Computed effects of single mutations in a nanobody against a Vitis ADP-ribosyl cyclase

The target is an ADP-ribosyl cyclase/cyclic ADP-ribose hydrolase from Vitis, possibly a single domain of it; the binder is a nanobody, and each chain is numbered sequentially.

Target sequence: MASSSTLKASSSTSNCDGYNYHVFLSFRGEDTRQTFTGHLYANLVARGIHTFRDDEELEKGGDIASDLSRAIEESKIFIIIFSKHYADSKWCLNELVKIIDCMTEKKSVVLPVFYHVEPTDVRNQGGSFKDAFLEHAKDADQEKKKKIETWKNALKIAANLSGFHLQNQ

Starting nanobody sequence: QVQLVEYGGGSVQAGGYLRLSCVASGSIGDILRAGWYRQAPGKERELVASIRFSGKTNYADSVKGRFTISRDNAKNTVYLQMNSLKPEDTAVYYCAAIILTGGISEYWGQGTQVTVSS

Predicted complex (target, then binder):
Amino acid sequence: MASSSTLKASSSTSNCDGYNYHVFLSFRGEDTRQTFTGHLYANLVARGIHTFRDDEELEKGGDIASDLSRAIEESKIFIIIFSKHYADSKWCLNELVKIIDCMTEKKSVVLPVFYHVEPTDVRNQGGSFKDAFLEHAKDADQEKKKKIETWKNALKIAANLSGFHLQNQ
Amino acid sequence: QVQLVEYGGGSVQAGGYLRLSCVASGSIGDILRAGWYRQAPGKERELVASIRFSGKTNYADSVKGRFTISRDNAKNTVYLQMNSLKPEDTAVYYCAAIILTGGISEYWGQGTQVTVSS
């Protein structure tokens, strides 16, 4: 396993060979921690797949913590688990934006999973996603409005990637 | 089919300025990343500036503080504001973008000449 002072940061030039994580899970803990995501995580770990899941990280002013940002930059595969309350979390939305940036900067794979939500609702911010954005928009200043538009575009992009739609239990 | 077309090239005196535009047209998807590259005669093409989906930018050391990349998503347009131009900036400037349409692909414009005379 990589040491605490890993020099694999040879990210100096380009490639994905120095990943510390194979899989990064982006999810709303309220919705799936004890169900889909919990089972997925346990199965990946049981198979020796280095998997990042940060159960203890809460919103820190809406920004991604530095440890989380490093994990995103060091992952090969991102599994984004869209669920009913995913877009309620500014933290999840900021994380998604970072994942999209990394997707185009590296050879990372991004796999959306639509867990009991319609891909069209994610893409177009319908259903519970609409409610989330109505709440985000309350009393938003110009900076927040720009951030909201970036979040909406991130959801649209992610929903247009090839992925998995899980309906009914 | 996606096309990128560059505008705003031309000739200026050293110390002058130009603003390049790159307009994406056709069956436009979502621009995930865009950049400006340049190639002088006898030299390799080099990155000048890039802008990520998040809006974060990156610049070649030789243009930092003088050039600014920006984008207007509503117009599918990427800009390069070039200030304090030097003869060394003379090159053909190319726009490139990574765009999601049905899949993720990279597109290039045909280039526009920028000439800076001393």
């Amino acid at each position: 396993m990589a040491s605490s002072s890993t020099l694999k940061a040879s990210s100096s030039t380009s490639n994905c060979d120095g990943y510390n994580y194979h899989v990064f899970l982006s999810f709303r803990g309220e919705d799936t921690r004890q169900t889909f995501t919990g089972h997925l995580y346990a199965n990946l770990v049981a198979r020796g797949i280095h998997t990042f899941r940060d159960d203890e990280e809460l919103e820190k002013g809406g920004d991604i913590a530095s440890d989380l940002s490093r994990a995103i930059e060091e992952s090969k595969i991102f599994i984004i688990i869209f669920s009913k309350h995913y877009a309620d979390s500014k933290w999840c939305l900021n994380e998604l934006v970072k994942i999209i940036d990394c997707m185009t900067e590296k050879k990372s794979v991004v796999l959306p999973v639509f867990y009991h939500v319609e891909p069209t609702d994610v893409r177009n911010q319908g259903g519970s996603f609409k409610d989330a954005f109505l709440e985000h928009a309350k009393d938003a200043d110009q900076e927040k409005k720009k951030k909201i538009e970036t979040w909406k575009n991130a959801l649209k992009i992610a929903a247009n990637l090839s992925g998995f739609h899980l309906q009914n239990q | 089919q996606v096309q990128l077309v560059e505008y705003g090239g031309g000739s200026v005196q050293a110390g002058g300025y130009l603003r390049l535009s790159c307009v994406a047209s056709g069956s436009i998807g979502d621009i995930l990343r865009a950049g400006w590259y340049r190639q002088a005669p006898g030299k390799e093409r080099e990155l000048v500036a890039s802008i990520r989906f998040s809006g974060k930018t990156n610049y070649a050391d030789s243009v930092k503080g003088r050039f600014t990349i920006s984008r207007d998503n509503a117009k599918n347009t990427v800009y390069l504001q070039m200030n304090s131009l030097k003869p060394e900036d003379t090159a053909v400037y190319y726009c490139a973008a990574i765009i999601l349409t049905g899949g993720i692909s990279e597109y290039w414009g045909q280039g526009t000449q920028v000439t800076v005379s001393s």

All structures and binding effects given here are computed, not measured, and however plausible they look they remain predictions.

Mutant 1. In our computational screen, Phe53→Lys is predicted to weaken binding greatly, and the working design keeps Phe53. This CDR2 phenylalanine lies against target residues Val97, Ile100, Thr150, Asn153, Ala154 and Ile157, while its backbone hydrogen-bonds to Asp101. With lysine, the model settles on no reliable placement, so no new contacts can be read. A likely reason is that a charged side chain is a poor substitute for an aromatic one on this largely nonpolar patch.

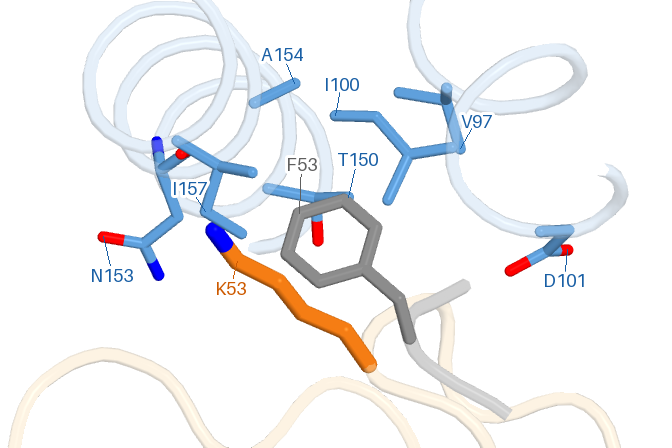
Binder mutation Phe53→Lys laid onto the earlier design's pose, with the old side chain gray, the new one orange and target residues Val97, Ile100, Asp101, Thr150, Asn153, Ala154 and Ile157 blue. Here and below, any dashes link polar atoms that lie close in one sampled model; the description keeps to bonds found in a majority of the models.

Mutant 2. Entry: Arg52→Leu, binder against the target, is a predicted improvement on the working design and is carried forward. In CDR2, Arg52 touches target residues Asp101 and Glu105; Leu52 keeps only the Asp101 contact. The binder's Arg33 also loses its salt bridge with Glu105. The contact changes alone do not explain the gain. Perhaps an uncharged side chain pays less to leave water here.

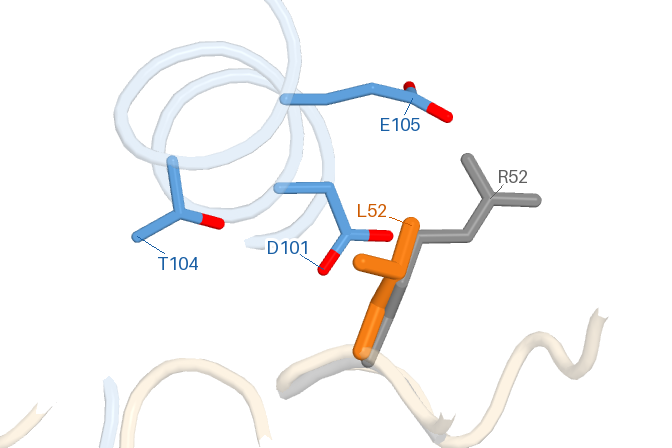
Binder mutation Arg52→Leu beside target residues Asp101, Thr104 and Glu105.

Mutant 3. Entry note: the Leu32→Trp mutant is predicted to bind the target far less tightly than the working design, which retains Leu32. From CDR1, this leucine contacts target residues Thr104 and Ile157. The tryptophan version yields no dependable pose, so its contacts are unknown. Tryptophan is much larger than leucine, and the space may not admit it.

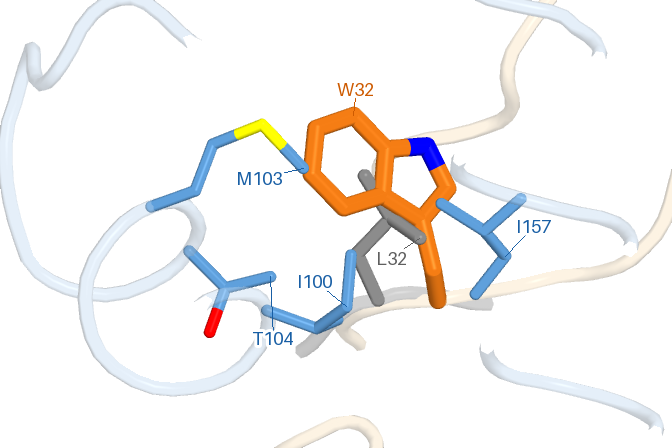
Binder mutation Leu32→Trp near target residues Ile100, Met103, Thr104 and Ile157.

Mutant 4. Note re Ser54→Arg: it weakens predicted affinity for the target by a large margin, and Ser54 stays. This small CDR2 residue hydrogen-bonds to the target's Asp101 through both its backbone and its side chain. Arginine could in principle attract the acidic Asp101, yet the model finds no trustworthy arrangement for it. Its bulk may be what the site cannot take.

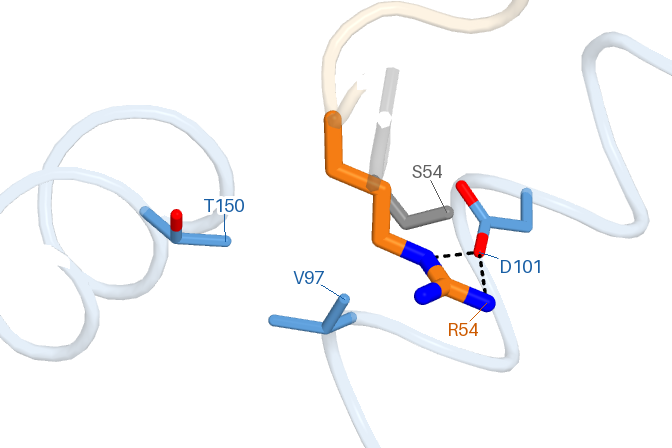
Binder mutation Ser54→Arg with target residues Val97, Asp101 and Thr150.

Mutant 5. Entry for the Leu32→Phe mutant of this binder. Verdict: a severely impaired binder, by prediction, so Leu32 remains. Phe32 still meets the target's Ile157 but gives up Thr104. Elsewhere in the binder, Asp30 loses its contact with Ile157, and Leu100 loses Ile157 and Leu161. Phenylalanine is nonpolar like leucine but larger, and the extra size may disturb its neighbors.

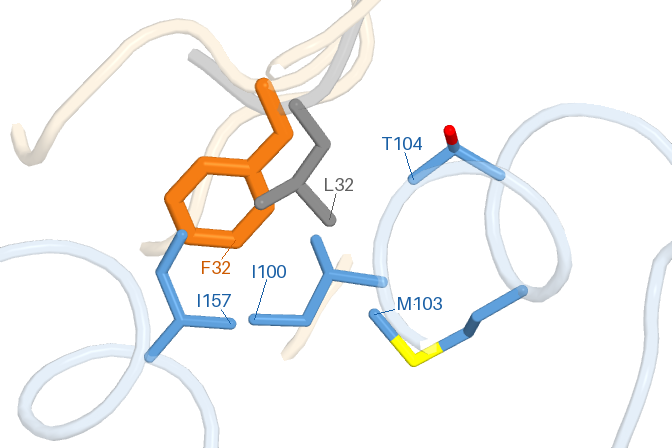
Binder mutation Leu32→Phe near target residues Ile100, Met103, Thr104 and Ile157.

Mutant 6. In our computational screen, Gly29→Ile is predicted to strengthen binding, and it joins Leu52 in the working design. Gly29, in CDR1, makes no steady contact with the target. Ile29 rests against target residues Lys156 and Asn160, and its backbone hydrogen-bonds to Lys156. In exchange, the binder's Asp30 loses its salt bridge with Lys156. The new side chain probably helps by covering target surface that glycine leaves open.

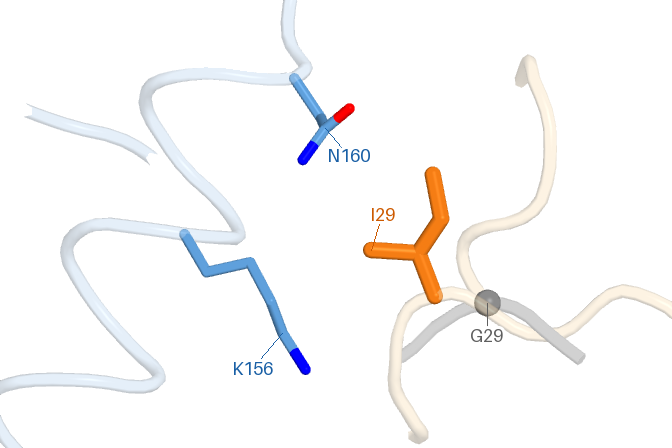
Binder mutation Gly29→Ile beside target residues Lys156 and Asn160.

Mutant 7. Entry: Phe53→Tyr, binder against the target, is a large predicted regression from the working design, and Phe53 is kept. Tyr53 preserves every contact of the phenylalanine, including the backbone hydrogen bond to the target's Asp101, and its side chain adds hydrogen bonds to the backbone of Thr150 and Ala154. The only listed loss is Ile29 against Lys156. These contacts do not account for so large a drop; the added polar hydroxyl may carry a cost they do not show.

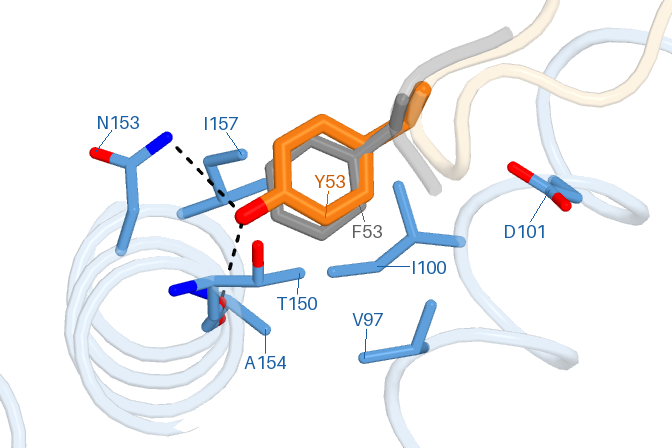
Binder mutation Phe53→Tyr among target residues Val97, Ile100, Asp101, Thr150, Asn153, Ala154 and Ile157.

Mutant 8. Entry note: the Ser54→Asn mutant is predicted to bind the target much less tightly than the working design, so Ser54 stays in place. Serine's paired hydrogen bonds to the target's Asp101 are again at stake. Asparagine can also form hydrogen bonds, but the model offers no convincing pose. Since asparagine is polar too, its greater size is the likelier difficulty.

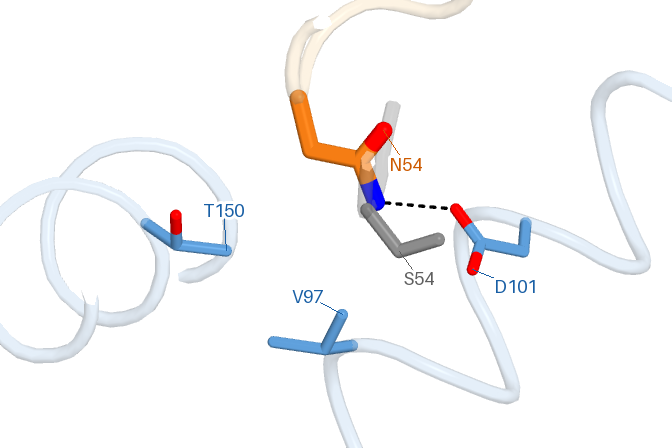
Binder mutation Ser54→Asn with target residues Val97, Asp101 and Thr150.

Mutant 9. Note re Phe53→Asn: it sharply weakens predicted affinity for the target, and the working design is unchanged. Asn53 hydrogen-bonds to the target's Asn153 and touches Ile157, but the other phenylalanine contacts and the backbone hydrogen bond to Asp101 disappear. The binder's Asp30 gains a hydrogen bond to Asn153, while Ile29 leaves Lys156. A small polar side chain probably cannot replace the nonpolar surface of phenylalanine.

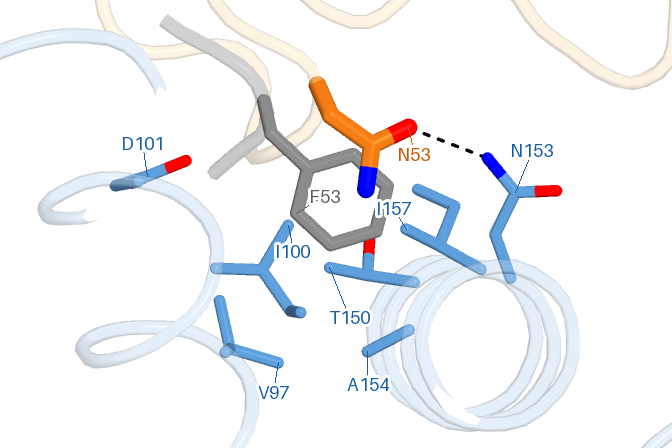
Binder mutation Phe53→Asn among target residues Val97, Ile100, Asp101, Thr150, Asn153, Ala154 and Ile157.

Mutant 10. Entry for the Leu32→Ile mutant of this binder. Verdict: an impaired binder, by prediction, and Leu32 is retained. Ile32 keeps both target contacts, Thr104 and Ile157, and the binder's Leu100 even gains one with Asn160. The contacts therefore do not explain the loss. Isoleucine matches leucine in size and polarity, so the difference may lie in how the side chain branches.

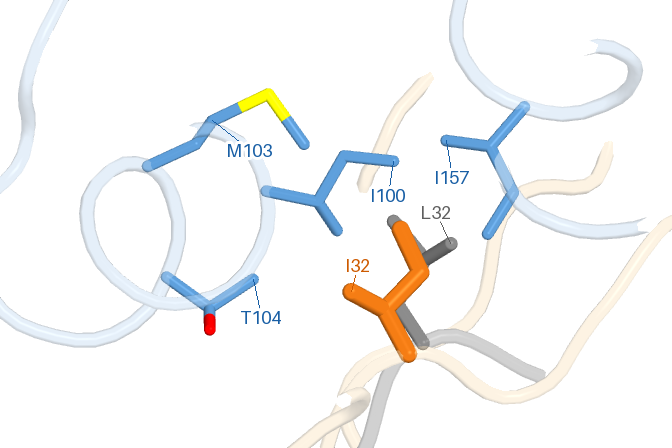
Binder mutation Leu32→Ile near target residues Ile100, Met103, Thr104 and Ile157.

Mutant 11. In our computational screen, Leu100→Trp is predicted to weaken binding, and Leu100 stays. In the working design this CDR3 leucine contacts the target's Ile157. Trp100 reaches Lys156, Ile157 and Asn160, but the whole pose shifts: Ile29 loses Lys156, Asp30 loses Ile157 and Ile104 loses Met103. The larger side chain seems to gain its own contacts at the expense of others.

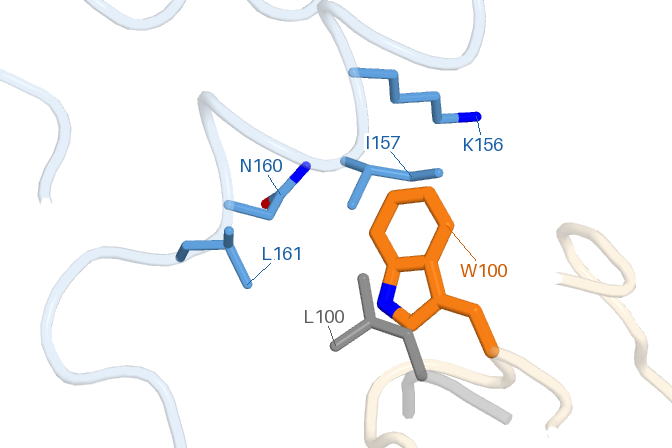
Binder mutation Leu100→Trp beside target residues Lys156, Ile157, Asn160 and Leu161.

Mutant 12. Entry: Leu32→Arg, binder against the target, is a large predicted regression from the working design, which keeps Leu32. Arg32 touches the target's Thr104 but not Ile157. The binder's Arg33 regains its salt bridge with Glu105, while Ile98 loses Thr104 and Ile104 loses Met103. A charged side chain is probably ill suited to a spot where leucine meets Ile157.

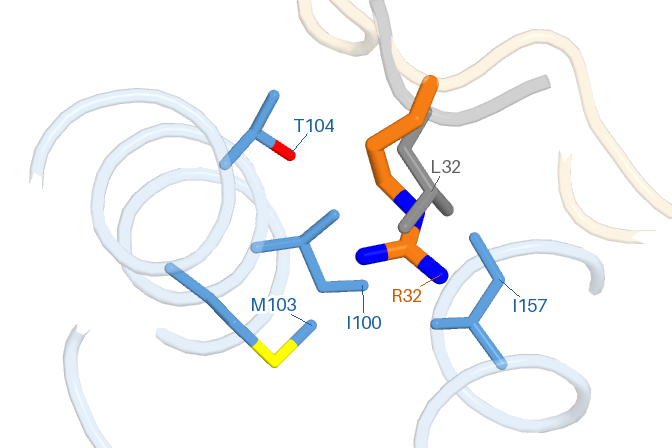
Binder mutation Leu32→Arg near target residues Ile100, Met103, Thr104 and Ile157.

Mutant 13. Entry note: the Phe53→Ile mutant is predicted to bind the target less tightly than the working design, and Phe53 persists. Ile53 holds on to target residues Ile100, Asn153 and Ile157 and to the backbone hydrogen bond with Asp101, but drops Val97, Thr150 and Ala154. The binder's Asp30 gains a hydrogen bond to Asn153. Isoleucine is nonpolar but smaller, so it likely fills less of the site.

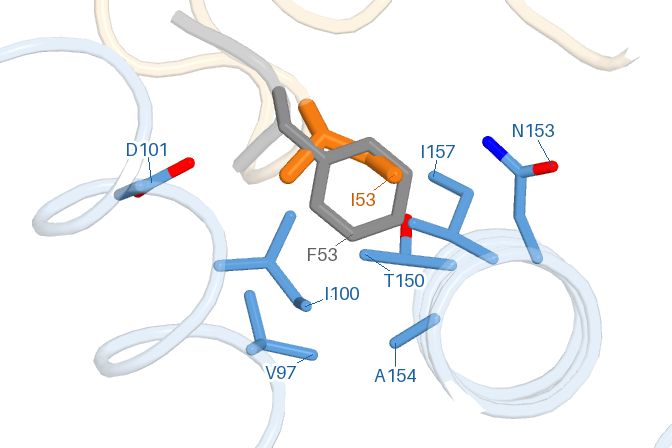
Binder mutation Phe53→Ile among target residues Val97, Ile100, Asp101, Thr150, Asn153, Ala154 and Ile157.

Mutant 14. Note re Asp30→Met: it improves predicted affinity for the target and is carried forward with Ile29 and Leu52. In the working design, CDR1 residue Asp30 contacts the target's Ile157, its salt bridge with Lys156 having already gone. Met30 keeps Ile157 and adds Asn153. A longer, uncharged side chain plausibly suits Ile157 better than an acid does.

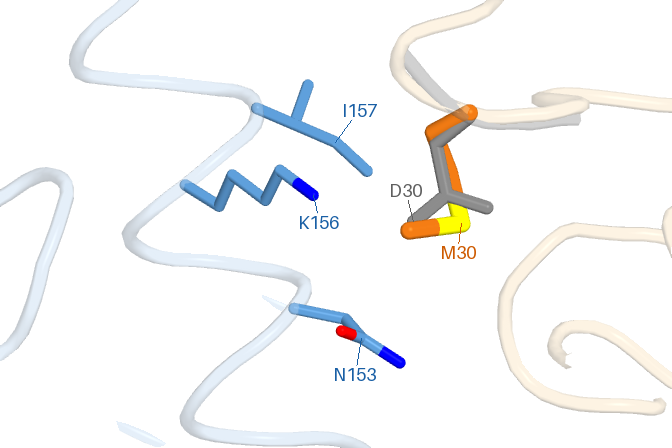
Binder mutation Asp30→Met beside target residues Asn153, Lys156 and Ile157.

Mutant 15. Entry for the Lys56→Ile mutant of this binder. Verdict: an equivalent binder, by prediction, and the mutation is not adopted. Lys56, in CDR2, has no steady contact with the target, and Ile56 only grazes Asp101. So slight a contact fits the absence of a clear effect.

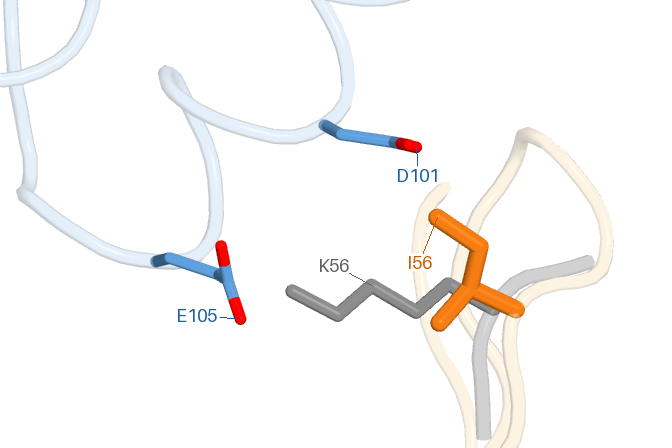
Binder mutation Lys56→Ile near target residues Asp101 and Glu105.

The best design overall is therefore the starting nanobody with Gly29→Ile, Asp30→Met and Arg52→Leu, and it is predicted to bind far better than the start.

Final nanobody sequence: QVQLVEYGGGSVQAGGYLRLSCVASGSIIMILRAGWYRQAPGKERELVASILFSGKTNYADSVKGRFTISRDNAKNTVYLQMNSLKPEDTAVYYCAAIILTGGISEYWGQGTQVTVSS

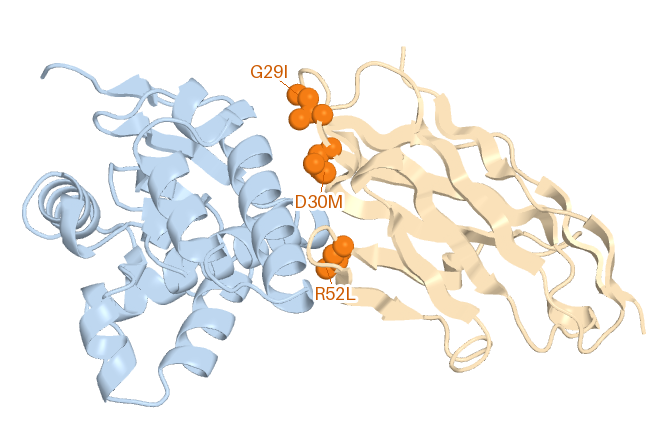
The whole final complex, with the target pale blue, the binder pale orange and the side chains that differ from the start shown as orange spheres.

What this target wants from a binder, as far as the predictions show, is a nonpolar surface anchored by a few exact fits. Position 53 carries the broadest contact and favors phenylalanine: lysine, tyrosine and asparagine all fare much worse, and isoleucine is worse by less. Position 32 favors leucine; larger or charged replacements are heavily penalized, and even isoleucine loses ground. Position 54 favors small serine, hydrogen-bonded to the target's Asp101, over arginine or asparagine. At position 100, leucine is preferred to tryptophan, the only alternative tried. Positions 29, 30 and 52 gain from isoleucine, methionine and leucine respectively, though each rests on one substitution, and the contacts leave the gain at 52 unexplained. Position 56 appears to matter little. The predictions advise against adding bulk at 32, 54 or 100, against placing charge at 32 or 53, and against counting hydrogen bonds as proof of gain, since tyrosine at 53 adds them and still does far worse.